Interviewer: The target is dUTP diphosphatase from Nitrospira sp.

Its sequence is: MNIKRFCEGAPIPVRKTEGAAGYDLPICARLQPYSGCLVELDGKFLTTDKENCILIPLGWGIEIPPGHYGKLEPRSSKNHWLISGVIDSDYRGEMFAKTTTALLNFHKPQFETFDRVMQLIIHEYKTYELTVVDELSQTARGTGGHGSTG

The starting minibinder is: GLEPVFITLRRAKDEDGDKVARVTIDARNLDDPNGKLETYTVEIPIGDDYDINSKDDVNTVLEKAVDKVKAML

Folding the sequences together gives this model.
């Protein structure tokens, strides 16, 4: 898989062990706590049109193979201030972690620049044509309530 | 009072070309009954010896920035 550096000094994504499903990604932000909130120092954080959505650079872009997608997941339960995301196989930009001001304020996370707080997991997928129907097929779990006596 | 929820500090230059820290503060004004999140931007003069890697230097600038925003309210 080809990768491109977007952040000077960002360490290369790594799998921690041979059995690891994900590539651990560095957070390319300098954050410092101040008075119960977080402060970004000289960073490249992007805000979206939704005022509370913050994009934090992960320093790398990746060329995901066709028929696959990348799942961005927080590493461990300590990183629940981060929101999971999907990287499509035709995306060529920098990868970003997502959060909100509410999540930052609630969790007050502590980390250093280049800490590996996110991971990228590569998934294969299949697509199917969709057919609109009036009813779905019956199953034992369906809507229940059919023939309560067995 | 003022409840900061997120702050950005960037090194910049003012209109005269002098070095400043440009500080953006997303905060609630707790004295405002509507309590909406508002964004405030202020510039704090910094010297040539300012070190963004120094926690003390950063905290000094942040304290000045918060105080300046409070004075605007």
């Amino acid at each position: 898989m080809n990768i491109k550096r977007f952040c000077e000094g960002a360490p290369i994504p790594v799998r921690k062990t041979e059995g690891a499903a994900g590539y651990d990604l560095p957070i390319c932000a300098r954050l410092q706590p101040y008075s119960g909130c977080l402060v970004e120092l000289d960073g490249k954080f992007l805000t979206t049109d939704k005022e509370n959505c913050i994009l934090i650079p992960l320093g790398w872009g990746i060329e995901i193979p066709p028929g696959h997608y990348g799942k961005l997941e927080p590493r461990s339960s300590k990183n629940h201030w981060l929101i999971s995301g999907v990287i499509d196989s035709d995306y060529r930009g920098e990868m970003f972690a997502k959060t909100t001001t509410a999540l930052l304020n609630f969790h007050k996370p502590q980390f250093e620049t280049f800490d590996r707080v996110m991971q990228l997991i590569i998934h294969e997928y299949k697509t199917y044509e969709l057919t609109v129907v009036d009813e779905l097929s019956q199953t034992a779990r369906g809507t229940g309530g059919h023939g309560s006596t067995g | 009072g003022l409840e900061p929820v997120f702050i950005t500090l960037r090194r910049a230059k003012d209109e005269d070309g002098d070095k400043v820290a440009r500080v953006t503060i997303d905060a609630r004004n707790l004295d405002d009954p509507n309590g909406k999140l508002e964004t405030y931007t202020v510039e704090i003069p910094i010297g040539d010896d300012y070190d963004i890697n120094s926690k003390d230097d950063v905290n000094t600038v942040l304290e000045k920035a918060v105080d300046k925003v409070k004075a605007m309210l």

Designer: All structures and binding outcomes here are computed, not measured.

Interviewer: The first trial changes binder Arg10 to Leu. What does the arginine touch?

Designer: It forms a salt bridge with target Glu40 and a hydrogen bond to the backbone of target Gly43. The edit is expected to hurt badly. The variant cannot be placed reliably, probably because leucine supplies neither the charge nor the side-chain hydrogen bond. The starting design remains the reference, the best so far, on which each trial builds.

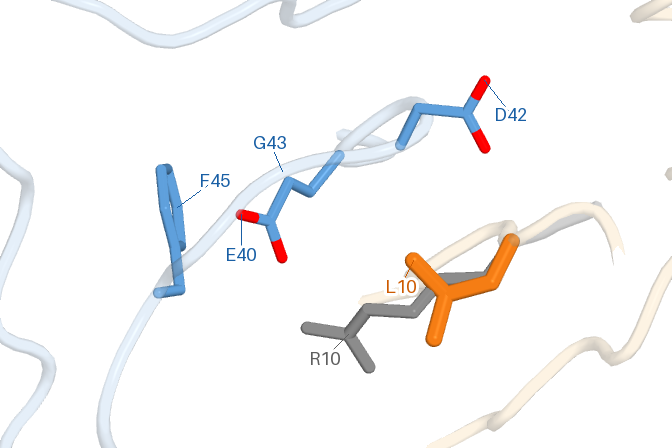
Binder Arg10 to Leu, overlaid on the reference pose near target Glu40 and Gly43, with the old side chain gray, the new one orange and target residues blue. The close-ups each come from a single predicted structure, whose polar contacts are dashed; the text counts only contacts that most of the models share.

Interviewer: What about binder Ile52 to Asp?

Designer: This loop residue rests against target Leu41 and Asp42, and its backbone hydrogen-bonds to target Arg30. The modelled interface deteriorates, leaving the binding mode uncertain. Aspartate likely sacrifices nonpolar contact and brings a negative charge toward Asp42.

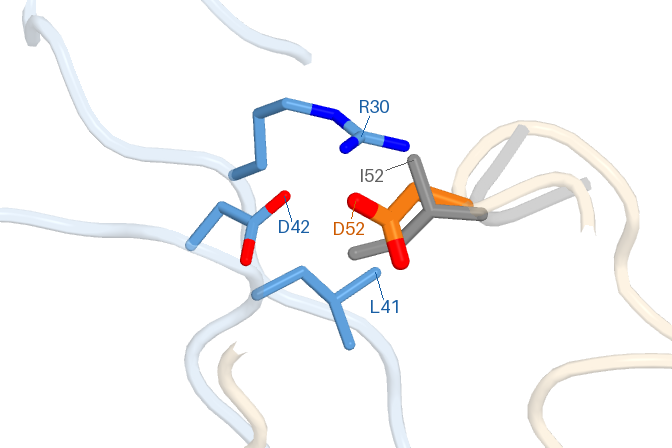
Binder Ile52 to Asp, overlaid on the reference pose near target Arg30, Leu41 and Asp42.

Interviewer: And Leu62 to Gly, in the binder's helix?

Designer: Leu62 lies against target Tyr34 and Val39. Glycine is expected to reduce affinity sharply, and no dependable complex emerges. Removing the side chain probably empties a hydrophobic contact and may loosen the helix.

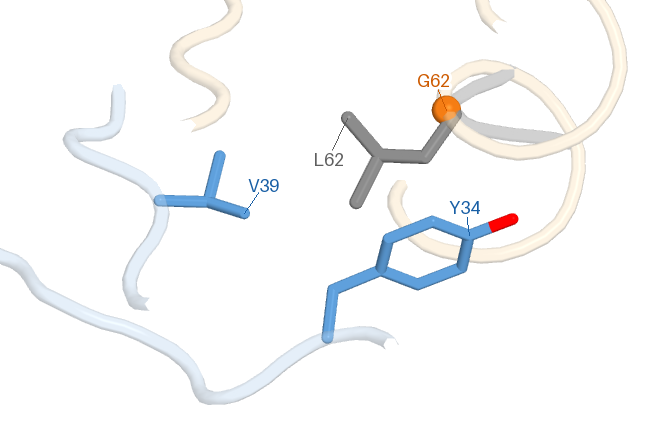
Binder Leu62 to Gly, overlaid on the reference pose near target Tyr34 and Val39.

Interviewer: How does binder Arg11 to Thr fare?

Designer: Arg11, on the first strand, holds target Asp42 through a backbone hydrogen bond and a salt bridge. The variant underperforms in silico, and its placement is unclear. Threonine suits strands but, being uncharged, cannot keep the salt bridge, which may explain the loss.

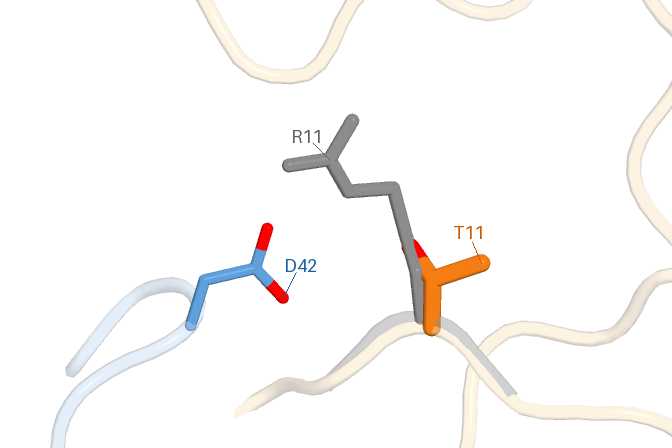
Binder Arg11 to Thr, overlaid on the reference pose near target Asp42.

Interviewer: What happens with binder Phe6 to Leu and Thr8 to Arg together?

Designer: On that same strand, Phe6 contacts target Leu38, Phe45, Ile54 and Leu104, while Thr8 only grazes target Glu40. The modelled interface improves, so both edits enter the reference.

Leu6 keeps Leu38 and Ile54, and Arg8 lies against Glu40. Binder Val5 gains a backbone hydrogen bond with target Leu38. Binder Arg10 trades its Gly43 bond for contact with target Asp42, binder Asn59 meets target Pro33, and both Asn59 and binder Val58 leave target Gln32. Longer strand pairing and a positive charge near Glu40 could both contribute, but neither edit is isolated.

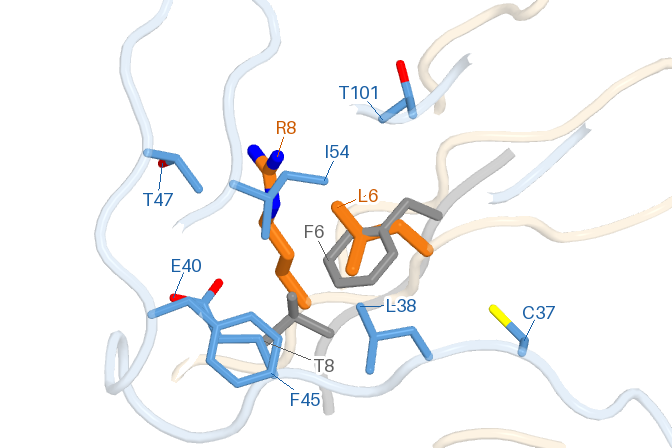
Binder Phe6 to Leu and Thr8 to Arg, with target Leu38, Glu40, Phe45 and Ile54.

Interviewer: What about binder Arg8 to Lys?

Designer: Arg8 leans on target Glu40, and the swap is expected to hurt greatly. Lysine touches Glu40 too, so the contacts don't explain this. Arginine's reach or flat guanidinium group may matter beyond its charge.

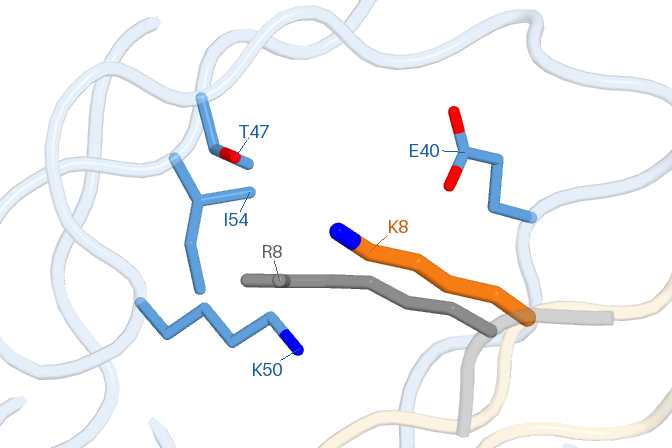
Binder Arg8 to Lys, with target Glu40, Thr47, Lys50 and Ile54.

Interviewer: And binder Leu6 to Phe with Val58 to Ile?

Designer: Leu6 meets target Leu38 and Ile54, and Val58, in the helix, meets target Leu41. The modelled interface deteriorates severely, with no trustworthy arrangement. Both replacements are larger and might crowd the fit, though the starting design accommodates Phe6 and neither edit can be blamed alone.

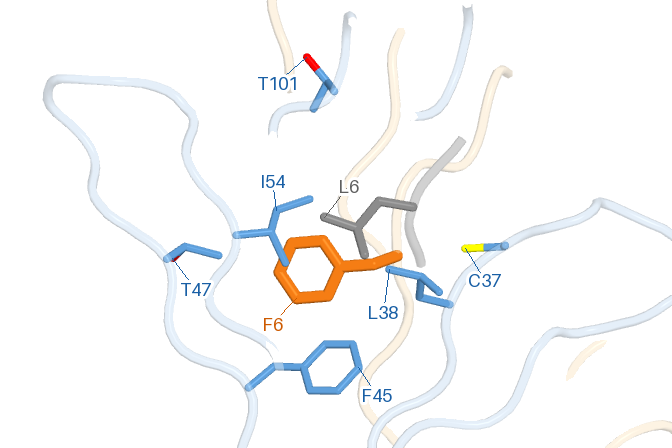
Binder Leu6 to Phe, with target Leu38, Phe45 and Ile54.

Interviewer: What comes of binder Val5 to Ala, Leu62 to Pro and Glu63 to Asp?

Designer: Val5 pairs its backbone with target Leu38 and touches target Leu104 and Asn105. Leu62 now contacts target Gln32 and Val39, while Glu63 brushes Gln32. The combination underperforms heavily in silico, and its contacts cannot be read with confidence. Proline disrupts helices, making it a plausible cause, but the shorter side chains at the other positions could contribute.

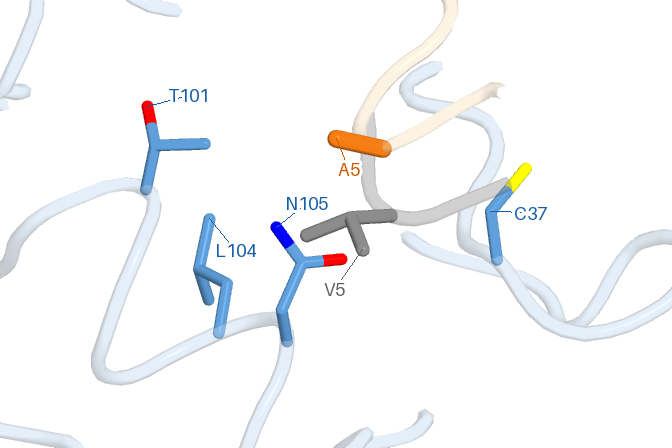
Binder Val5 to Ala, with target Cys37, Leu104 and Asn105.

Interviewer: How about binder Ile52 to Arg?

Designer: Ile52 still sits against target Leu41 and Asp42. Arginine is expected to reduce affinity greatly, and the docking is unresolved. Since both charges fare poorly here, the position probably needs a nonpolar partner for Leu41.

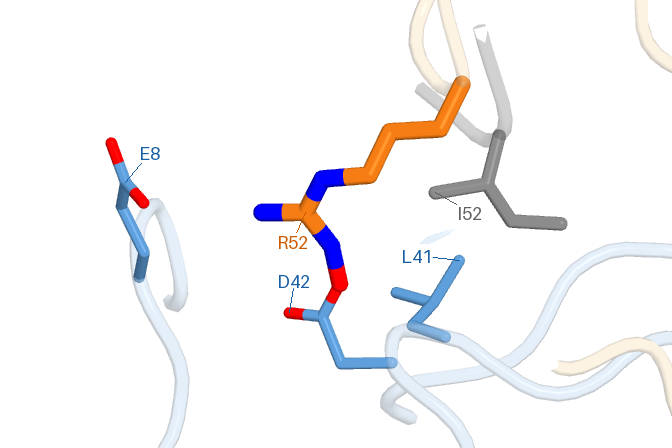
Binder Ile52 to Arg, with target Glu8, Leu41 and Asp42.

Interviewer: And binder Pro4 to Ala?

Designer: Pro4 touches target Cys37 near the start of the first strand. The edit is expected to hurt considerably, leaving no reliable placement. Proline's ring may both supply that contact and hold the backbone ready for pairing.

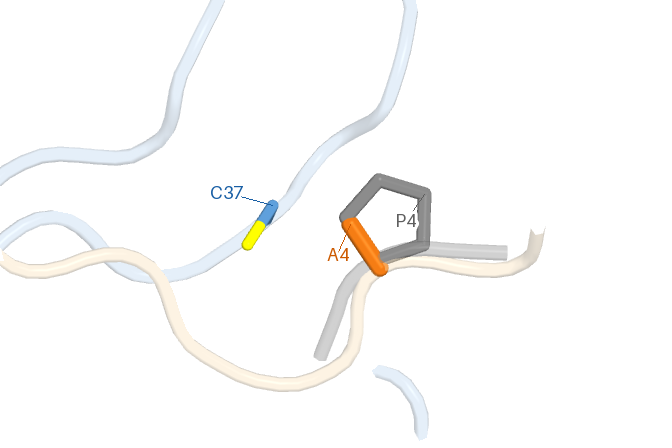
Binder Pro4 to Ala, overlaid on the reference pose near target Cys37.

Interviewer: What about binder Asp18 to Asn, Asp26 to Trp and Gly35 to Ala?

Designer: On the second strand, Asp26 skims target Thr101, while Asp18 has no lasting target contact; nor does Gly35, in a loop. The modelled interface deteriorates sharply and its geometry becomes uncertain. Tryptophan might be too bulky, or alanine might strain the loop, but the effects cannot be separated.

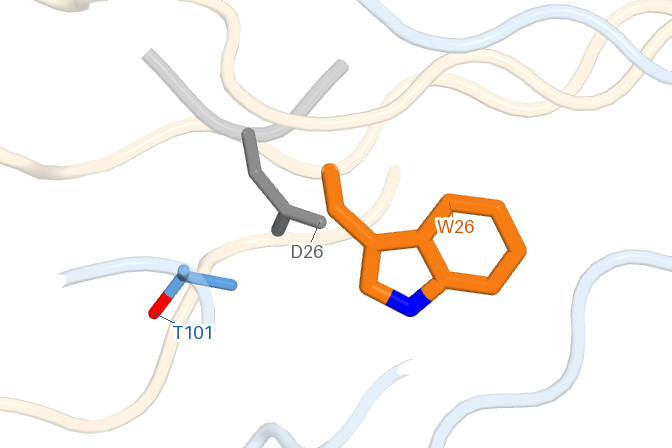
Binder Asp26 to Trp, with target Thr101.

Interviewer: How do binder Pro4 to Ser, Leu9 to Ala and Lys55 to Glu fare?

Designer: Pro4 contacts target Cys37. Leu9 pairs its backbone with target Glu40 and Asp42 and rests on target Leu41, while Lys55, in the helix, just reaches target Arg30. The variant underperforms badly in silico, without a convincing complex. Lost nonpolar contact along the first strand is one possible reason.

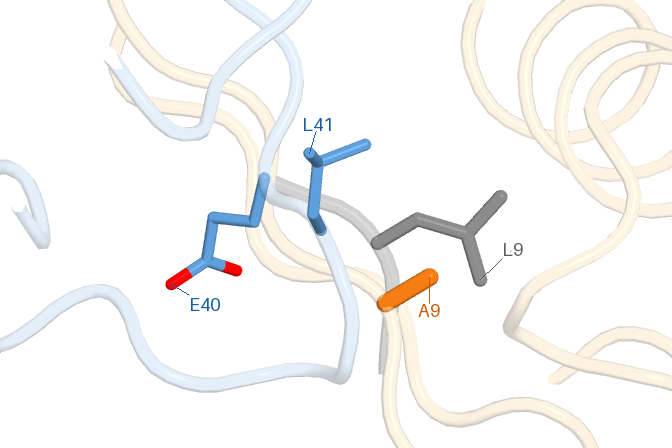
Binder Leu9 to Ala, with target Glu40 and Leu41.

Interviewer: And binder Pro4 to Gln with Leu9 to Ala?

Designer: These again replace the side chains touching target Cys37 and Leu41. The pair is expected to reduce affinity steeply, and the binder's position is doubtful. Losing proline is already costly alone, so Leu9's own contribution remains unknown.

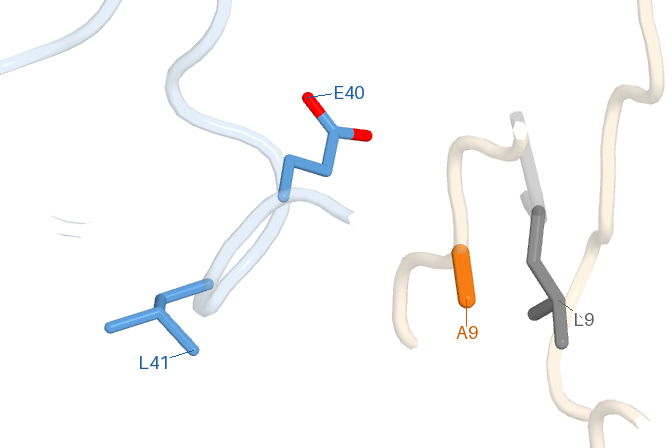
Binder Leu9 to Ala, beside target Glu40 and Leu41.

Interviewer: What does binder Leu37 to Pro do?

Designer: Leu37, on the third strand, contacts target Thr101. The edit is expected to hurt. Pro37 makes no consistent contact, and binder Pro4, Val5 and Leu6 lose their links to target Cys37, Leu38 and Ile54, respectively. Proline lacks a backbone amide hydrogen, so it may distort the sheet and displace the first strand.

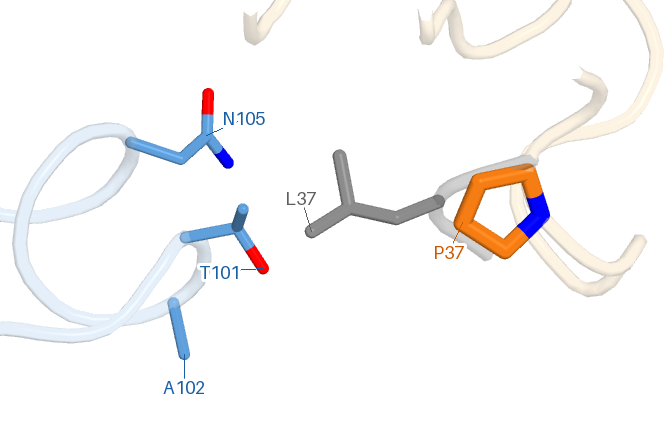
Binder Leu37 to Pro, with target Thr101, Ala102 and Asn105.

Interviewer: And binder Pro4 to Ala with Leu62 to Gln?

Designer: Pro4 meets target Cys37, and Leu62 meets target Gln32 and Val39. The modelled interface deteriorates greatly, with no secure binding mode. Ala4 alone could account for that, so this says little about glutamine.

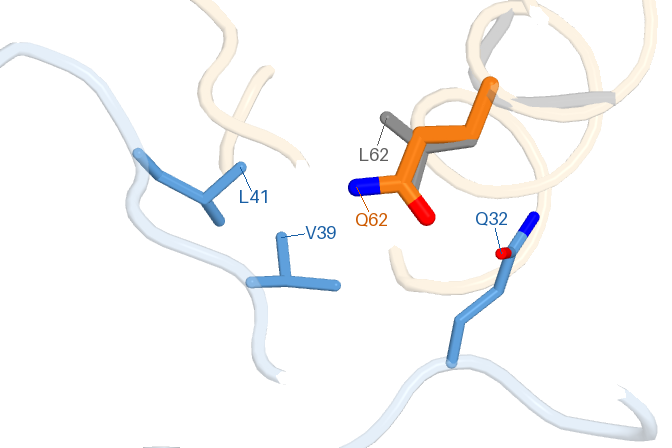
Binder Leu62 to Gln, overlaid on the reference pose near target Gln32, Val39 and Leu41.

Interviewer: What about binder Lys55 to Glu alone?

Designer: Lys55 has only glancing contact with target Arg30. The edit is expected to enhance affinity and joins the reference. Glu55 also only grazes Arg30, but replacing repulsion with attraction could help even at a distance. This suggests that the earlier loss involving Glu55 comes from the accompanying edits.

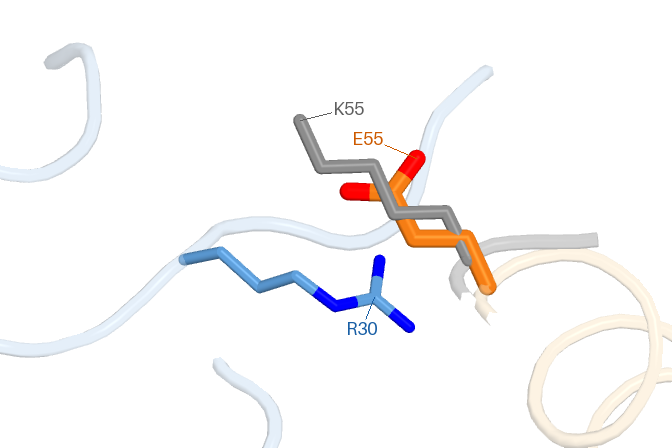
Binder Lys55 to Glu, with target Arg30.

Interviewer: And binder Tyr50 to Phe?

Designer: Tyr50 sits in a loop without persistent target contact. The variant outperforms the reference in silico and replaces it. Phe50 has no regular contact either, but binder Glu55 now settles against target Arg30. Removing the hydroxyl may adjust the loop and nearby helix, an indirect effect the contacts cannot establish.

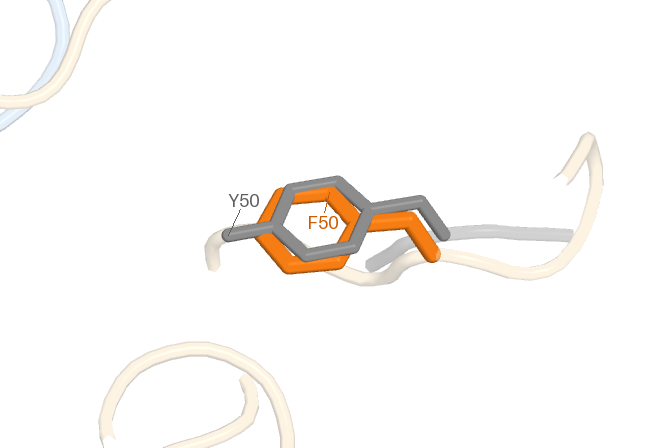
Binder Tyr50 to Phe, with no target residue close enough to be drawn.

Interviewer: How does binder Leu62 to Ala fare?

Designer: Leu62 still lies against target Gln32 and Val39. Alanine is expected to hurt severely, and the complex is poorly defined. Because alanine favors helices, the problem it shares with glycine is probably missing hydrophobic bulk.

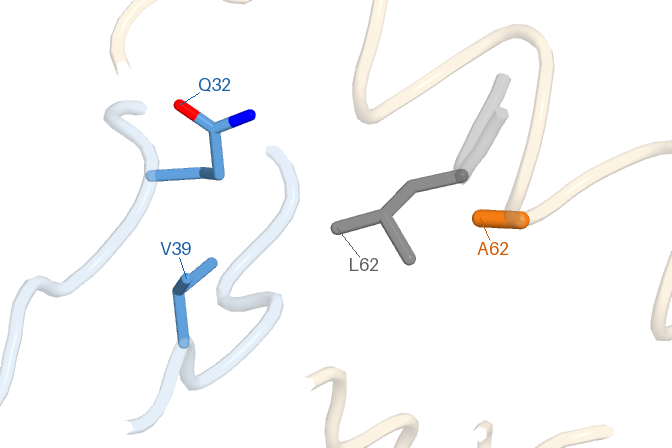
Binder Leu62 to Ala, with target Gln32 and Val39.

Interviewer: What about binder Asp26 to Thr, Arg28 to Ala and Asn59 to Asp?

Designer: On the second strand, Asp26 contacts target Thr101, and Arg28 sits near the similarly charged target Lys108. In the helix, Asn59 now hydrogen-bonds to target Arg30. The modelled interface improves, and all three edits are kept.

Thr26 retains Thr101, Ala28 brushes target Asn105, and Asp59 forms a salt bridge with Arg30. Binder Glu3 also gains one with Lys108. Better charge matching at both sites is the likely reason, though no single edit can take the credit.

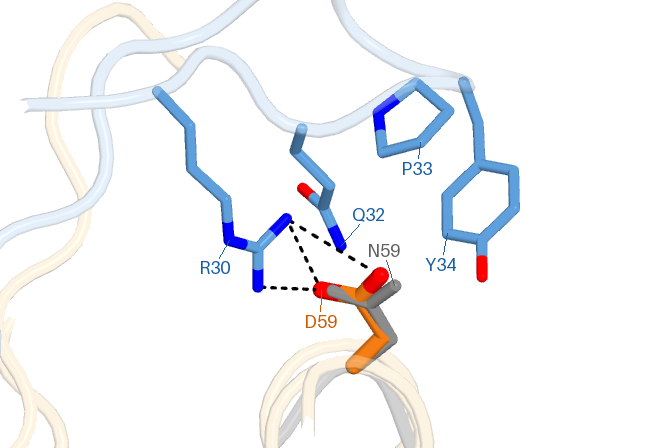
Binder Asn59 to Asp, with target Arg30, Gln32, Pro33 and Tyr34.

Interviewer: Which design is best overall?

Designer: That one, carrying Leu6, Arg8, Thr26, Ala28, Phe50, Glu55 and Asp59. It far outperforms the start in silico, with a confidently predicted interface.

Its sequence is: GLEPVLIRLRRAKDEDGDKVARVTITAANLDDPNGKLETYTVEIPIGDDFDINSEDDVDTVLEKAVDKVKAML

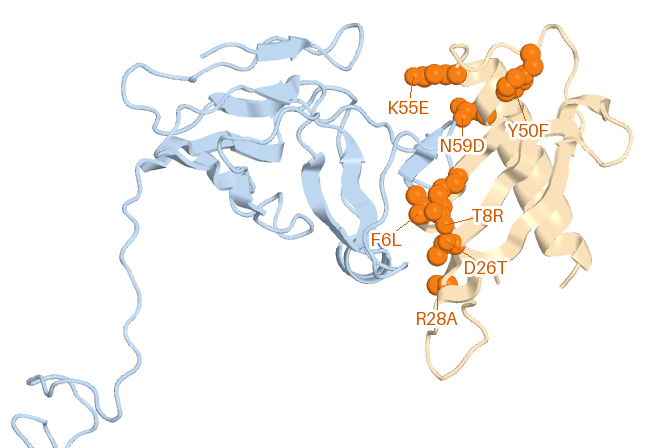
The whole final complex, with the target pale blue, the binder pale orange and side chains that differ from the start as orange spheres.

Interviewer: What does this target want from a binder?

Designer: The predictions favor a strand whose backbone, at binder positions 5, 7 and 9, pairs with target Leu38, Glu40 and Asp42. Along it, they favor arginines at 8, 10 and 11 facing the acidic Glu40 and Asp42.

They also favor nonpolar contacts: binder Pro4 on target Cys37, binder Ile52 on target Leu41, and binder Leu62 on target Gln32 and Val39. Binder Leu6, Leu37 and Val58 add packing, though the case for those exact side chains is weaker. Acidic residues at binder 55 and 59 appear to suit target Arg30, as do Glu3 and a neutral position 28 near target Lys108.

The predictions argue against charge at binder 52, a small residue at 62, lysine at 8, replacing Pro4, neutralizing Arg10 or Arg11, and putting new prolines into the sheet or, less certainly, the helix.